Client: The target is a bacterial GIY-YIG domain-containing protein: MEYFVYYIYSKKLDKFYIGKTNDLRRRLKEHNNGEEKYTQKGAPWLLIGYIEYKNNNEATKSELKLKKAKNPKYVNWYIKTYGKNTI

The starting binder is: NMAKIVNNILNETVDEAERVQAAFKKAGMPDSPGGKLATETFLKMPEALIDLIEVAEEEERAAQ

Folding the sequences together gives this model.
Amino acid sequence: MEYFVYYIYSKKLDKFYIGKTNDLRRRLKEHNNGEEKYTQKGAPWLLIGYIEYKNNNEATKSELKLKKAKNPKYVNWYIKTYGKNTI
Amino acid sequence: NMAKIVNNILNETVDEAERVQAAFKKAGMPDSPGGKLATETFLKMPEALIDLIEVAEEEERAAQ
């Protein structure tokens, strides 16, 4: 089973959000359809990038590290290094 | 304040990591043992700085 740590941006709120999912495409639709309470006011969300992991433990460790950093420059670099930037 | 200072150092550390990575890419060796080691090396410092920022922020909150 594959796990994704993803980084999304709301131009409307000028805010970033970091999340984890096992189905990136479905999760992005949920954020953009207003189906997630914490992010619904910021739709539409732009996918900045993501990292794919083979197991949940590694994905969780990365998700927490990136959330703790609270630093867009570090997060963007980390995703560029280990994942894919989509913009 | 300390959290801001450390965060600026984190930004500089990321810039240096990008510079080293770019050098290996320009040489056509981004996945070489040296390129991988450079990437792993530059991961350790940012992780420590992130922990330090968290401590500095907690100390600032406790001082209020």

Consultant: All structures and binding changes here are computed predictions, not laboratory measurements.

Client: What do Asn1→Met, Leu43→Glu and Ala62→Lys do to the binder?

Consultant: They give a predicted loss, with no reliable placement on the target. Leu43, in the binder's second helix, rests against the target's Trp77, Tyr78 and Tyr82, while the other two positions make no lasting contact. A charge among those rings is the likeliest cause, though it isn't isolated.

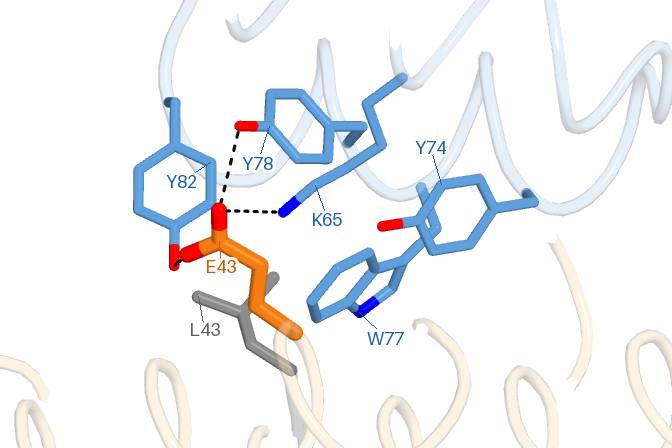
Leu43→Glu near target Trp77, Tyr78 and Tyr82, with the old side chain gray, the new one orange and target residues blue. Only one of the repeated predictions is pictured each time, with dashes for its possible hydrogen bonds; some don't hold up in repeat predictions, and the text doesn't count them.

Client: And Leu10→His, in the first helix?

Consultant: Binding is predicted to weaken. Leucine touches the target's Asn71, and with histidine no convincing complex forms. A polar ring may fit this spot poorly.

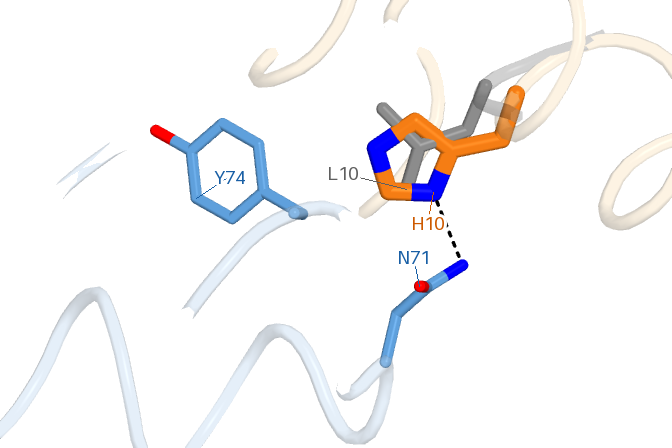
Leu10→His beside target Asn71 and Tyr74.

Client: How about Asn7→Lys?

Consultant: The prediction is essentially unchanged, so the starting design remains our reference. Lysine gives up a hydrogen bond to the target's Asn71, suggesting that bond is dispensable.

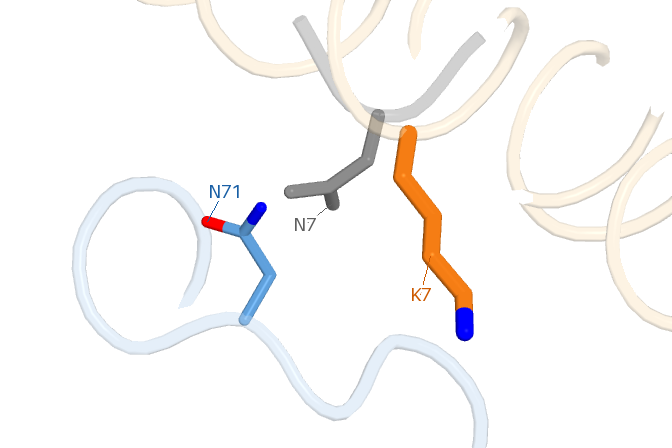
Asn7→Lys beside target Asn71.

Client: What happens with Leu43→Pro?

Consultant: A loss is predicted, and the binding mode becomes uncertain. Proline removes the leucine that meets the target's aromatic rings, and it may also distort the helix.

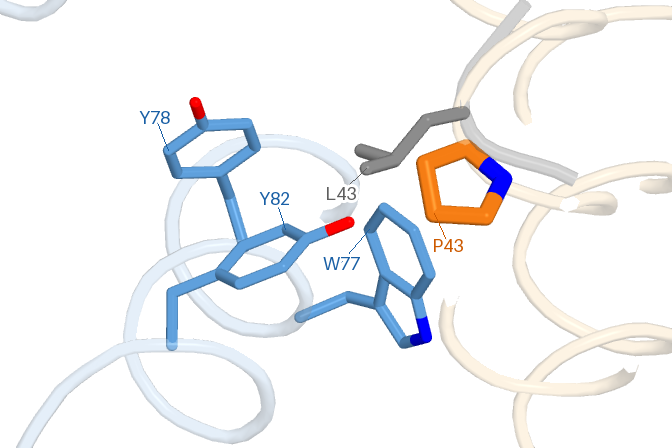
Leu43→Pro with target Trp77, Tyr78 and Tyr82.

Client: Glu18→Leu together with Glu47→Asp?

Consultant: That pair is a predicted loss, without a dependable structure. In the reference, Glu18 lies against the target's Trp77 and Glu47 forms a salt bridge with its Lys65. Either mutation could be responsible.

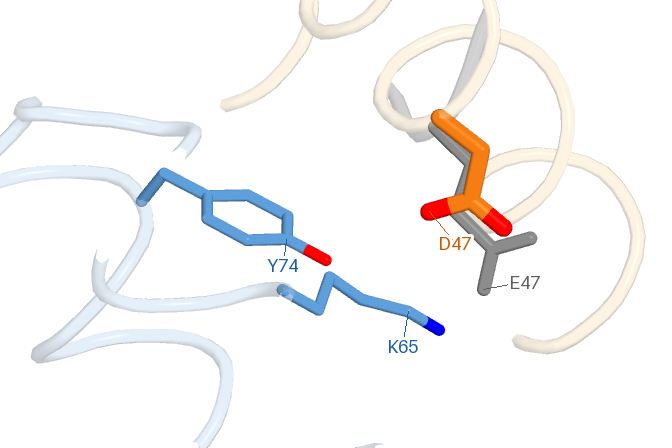
Glu47→Asp near target Lys65 and Tyr74.

Client: What about Asn11→Phe with Glu57→Asp?

Consultant: Predicted binding falls, and the mutant has no clear placement. Asn11 hydrogen-bonds to the target's Asn71 and touches its Lys73, whereas Glu57 only grazes its Lys70. I suspect the bulky phenylalanine, which cannot make that bond.

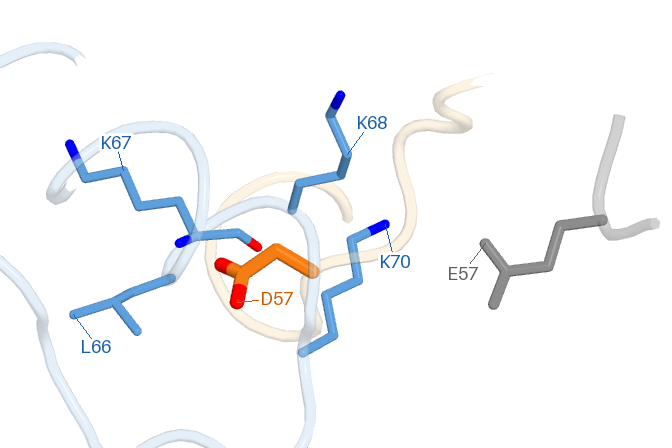
Glu57→Asp, overlaid on the reference pose, near target Lys68 and Lys70.

Client: And Leu10→Glu, Val14→Gln and Pro46→Phe?

Consultant: Together they bring a predicted loss and no trustworthy complex. Leu10 meets target Asn71, Val14 nestles against target Lys73, Tyr74 and Trp77, and Pro46 touches that same tyrosine. Making two hydrophobic contacts polar could hurt, as could crowding by phenylalanine.

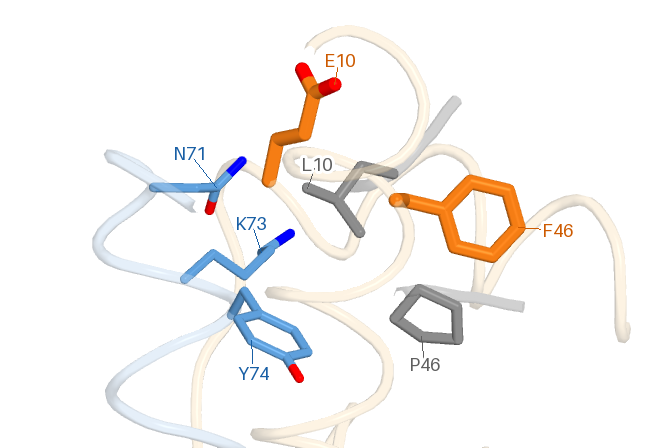
Pro46→Phe and Leu10→Glu, overlaid on the reference pose, with target Asn71, Lys73 and Tyr74.

Client: What does Asn11→Tyr do alone?

Consultant: It lowers predicted binding and leaves the pose unresolved. Both aromatic replacements now accompany losses, suggesting that the small, hydrogen-bonding asparagine fits better beside the target's Asn71.

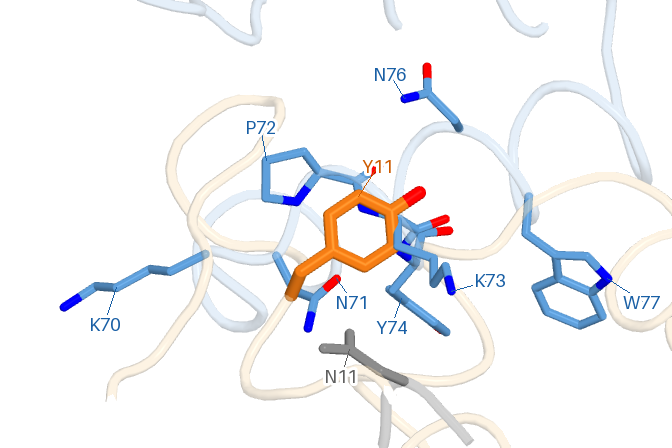
Asn11→Tyr, overlaid on the reference pose, near target Asn71, Lys73 and Tyr74.

Client: How does Glu47→Asp fare with Ala56→Leu?

Consultant: This is a predicted gain, and the mutant becomes the reference. The shorter Asp47 trades the salt bridge to target Lys65 for hydrogen bonds to target Tyr74 and Tyr82 and contact with Tyr78. Position 56 makes no steady contact either way, so aspartate is the more plausible contributor. That also casts suspicion on Glu18→Leu in the earlier pair.

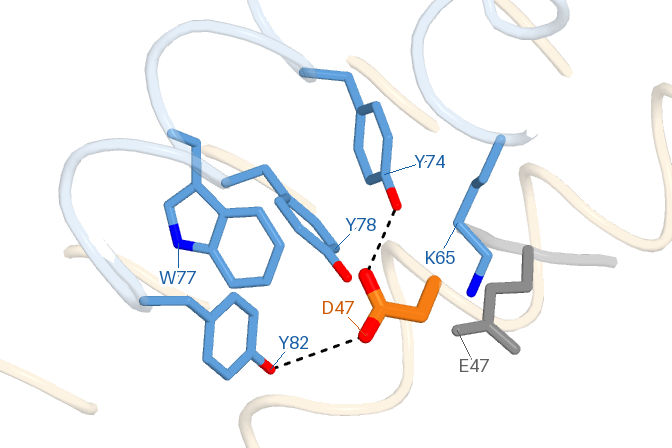
Glu47→Asp among target Lys65, Tyr74, Tyr78 and Tyr82.

Client: On that background, what about Leu43→Phe?

Consultant: Predicted binding improves, and phenylalanine is carried forward. In this reference leucine reaches only the target's Trp77, while the larger ring also meets its Tyr74, Tyr78, Thr81 and Tyr82. It probably fills the aromatic patch more fully.

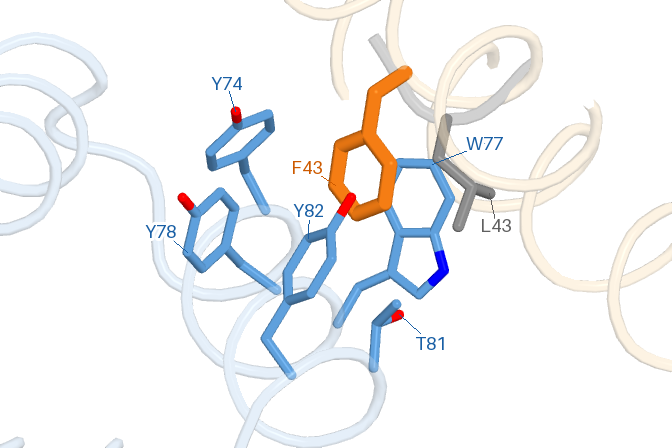
Leu43→Phe, with the old binder overlaid on the new pose, against target Tyr74, Trp77, Tyr78 and Tyr82.

Client: Then Pro46→Met with Glu54→Gln?

Consultant: There is little predicted change, and the reference stays. Methionine touches the target's Tyr74 and Trp77, as proline does. Gln54 replaces a salt bridge to target Lys68 with a hydrogen bond.

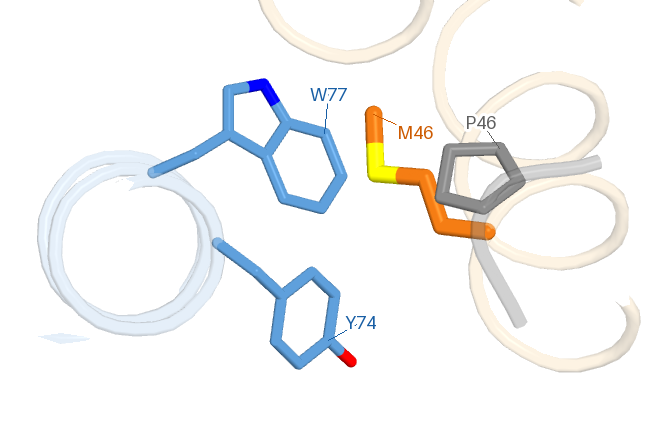
Pro46→Met beside target Tyr74 and Trp77.

Client: And Glu54→Gln by itself?

Consultant: The prediction holds level, so it isn't kept. Glutamine still leans on the target's Lys68 without the salt bridge, implying that this charge adds little.

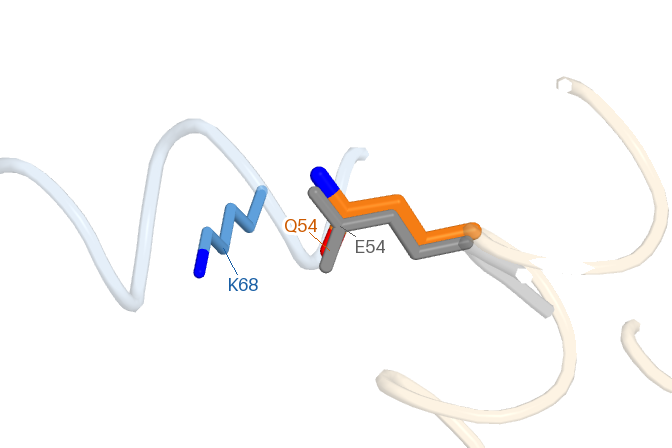
Glu54→Gln beside target Lys68.

Client: What if Phe43→Leu joins Pro46→Met and Glu54→Gln?

Consultant: The three yield a predicted gain and form the new reference. Leu43 now reaches the target's Tyr74, Trp77, Tyr78 and Tyr82, Met46 covers the first two, and Gln54 stays against target Lys68. Since the other two mutations are neutral alongside Phe43, leucine appears better in this setting, reversing the earlier preference. Perhaps methionine, one helical turn away, changes the room available, but the contacts don't settle it.

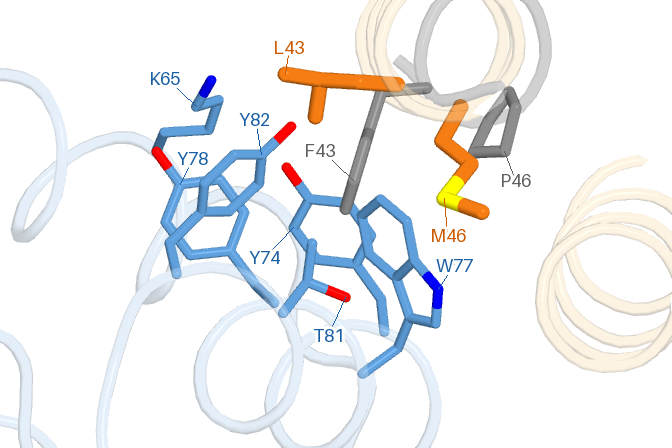
Phe43→Leu and Pro46→Met against target Tyr74, Trp77, Tyr78 and Tyr82.

Client: How about Asn11→Met and Asp47→Arg?

Consultant: They produce a predicted loss. In this reference Asp47 forms a salt bridge with the target's Lys65 and a hydrogen bond with its Tyr74, whereas arginine puts a positive charge near that lysine. Methionine also loses the bond to target Asn71, so both may contribute.

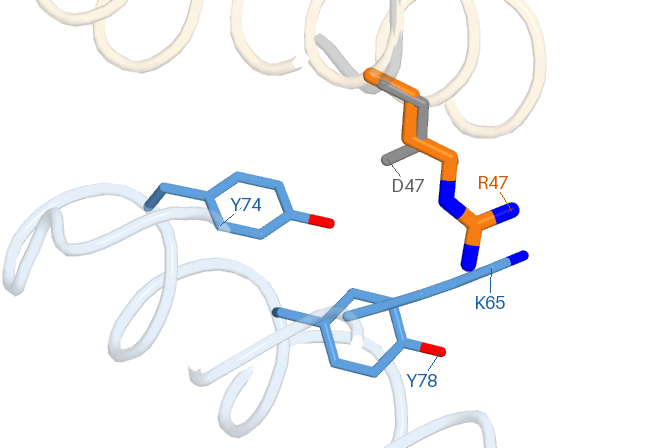
Asp47→Arg near target Lys65, Tyr74 and Tyr78.

Client: Gln21→Ser with Asp47→Leu?

Consultant: Modelled binding weakens. Serine seems too short to keep glutamine's hydrogen bonds to the target's Trp77 and Thr81. Leucine cannot pair with target Lys65 and merely brushes Tyr74. Their separate costs are unknown.

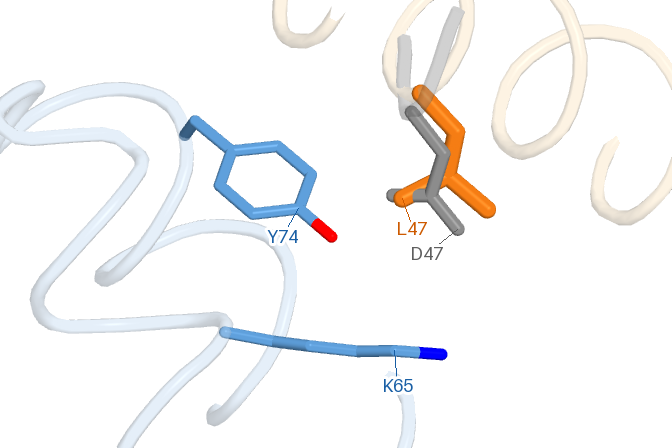
Asp47→Leu near target Lys65 and Tyr74.

Client: What about Leu43→Phe, Met46→Glu and Ile50→Arg?

Consultant: The predicted loss is large, and no credible pose remains. In the reference, these three residues form a hydrophobic strip along the second helix, with Ile50 against the target's Lys68, Ala69 and Tyr74. Phenylalanine is accommodated in an earlier reference, so I suspect the new charges: glutamate would face target Tyr74 and Trp77, and arginine would sit near the positive Lys68.

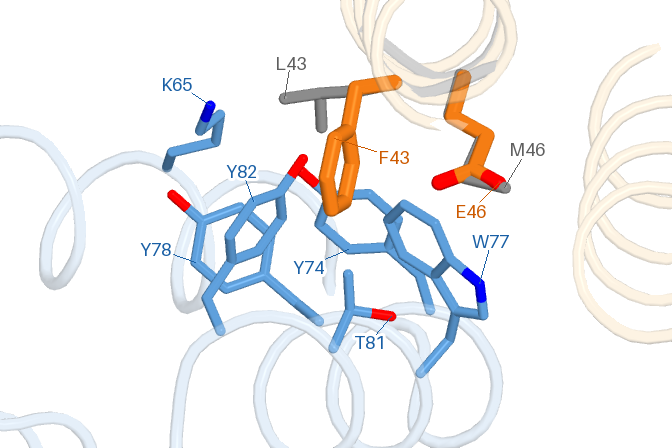
Leu43→Phe and Met46→Glu, overlaid on the reference pose, with target Tyr74, Trp77, Tyr78 and Tyr82.

Client: What comes of Glu40→Phe and Gln54→Ile?

Consultant: The result is a predicted loss. Phe40 gives up glutamate's hydrogen bond to the target's Tyr82 and finds no stable partner. Ile54 touches target Ala69 as well as Lys68, but contacts also shift elsewhere, so the missing bond is only one possible cause.

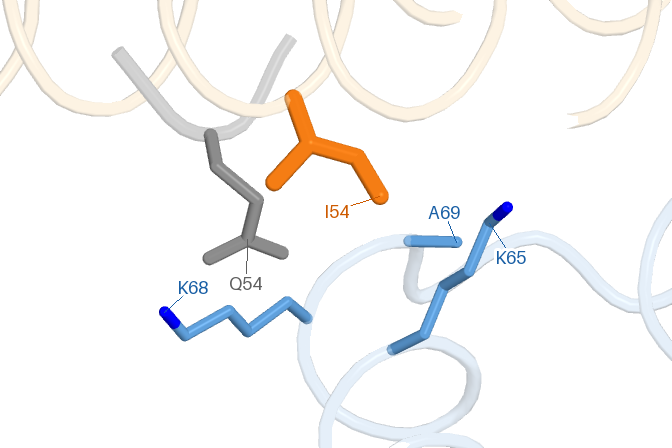
Gln54→Ile, with the old binder overlaid on the new pose, near target Lys65, Lys68 and Ala69.

Client: And Asn7→Glu, Asp15→Phe and Leu43→Tyr?

Consultant: They bring a large predicted loss, with the binder sitting differently on the target. Glu7 pairs with target Lys68 instead of bonding to Asn71, and Phe15 forfeits aspartate's salt bridge to target Lys73. Tyr43 meets the target's Lys73, Tyr74 and Trp77 but no longer its Tyr78 or Tyr82. With the whole pose altered, no single mutation can take the blame.

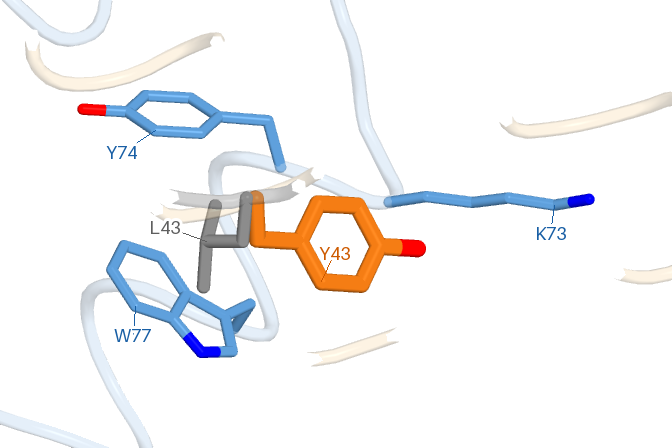
Leu43→Tyr, with the old binder overlaid on the new pose, beside target Lys73, Tyr74 and Trp77.

Client: Which design is best overall?

Consultant: It carries Pro46→Met, Glu47→Asp, Glu54→Gln and Ala56→Leu, with a large predicted gain over the start and a confidently modelled interface. Its sequence is: NMAKIVNNILNETVDEAERVQAAFKKAGMPDSPGGKLATETFLKMMDALIDLIQVLEEEERAAQ

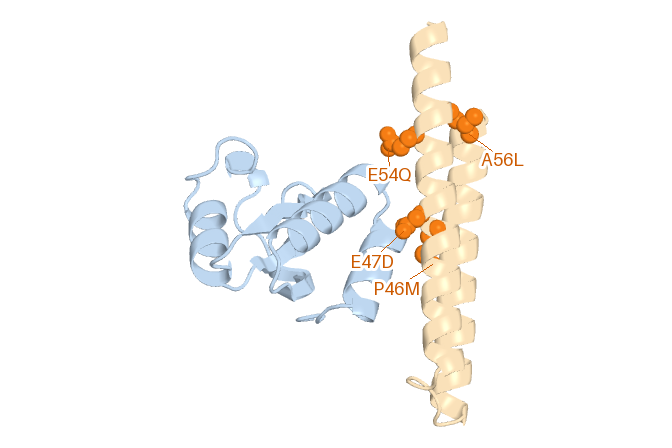
The final complex, with the target pale blue, the binder pale orange and the side chains that differ from the start as orange spheres.

Client: So what does this target want from a binder?

Consultant: The predictions favor hydrophobic side chains over the target's aromatic patch of Tyr74, Trp77, Tyr78 and Tyr82, supplied by the binder's Val14, Leu43, Met46 and Ile50. Whether leucine or phenylalanine does better at 43 appears to depend on the accompanying residues.

Around that core, they favor aspartate at 47, within reach of target Lys65 and Tyr74, and keeping Leu10 and Asn11 beside target Asn71. The polar contacts of the binder's Asp15, Gln21 and Glu40 also look worth preserving, though that evidence comes only from combined mutations. Position 7 tolerates lysine, and 54 accepts either glutamate or glutamine.

They argue against proline at 43, polar replacements at 10 and aromatic rings at 11. Less directly, they disfavor a positive or hydrophobic residue at 47 and charges in the strip formed by 43, 46 and 50.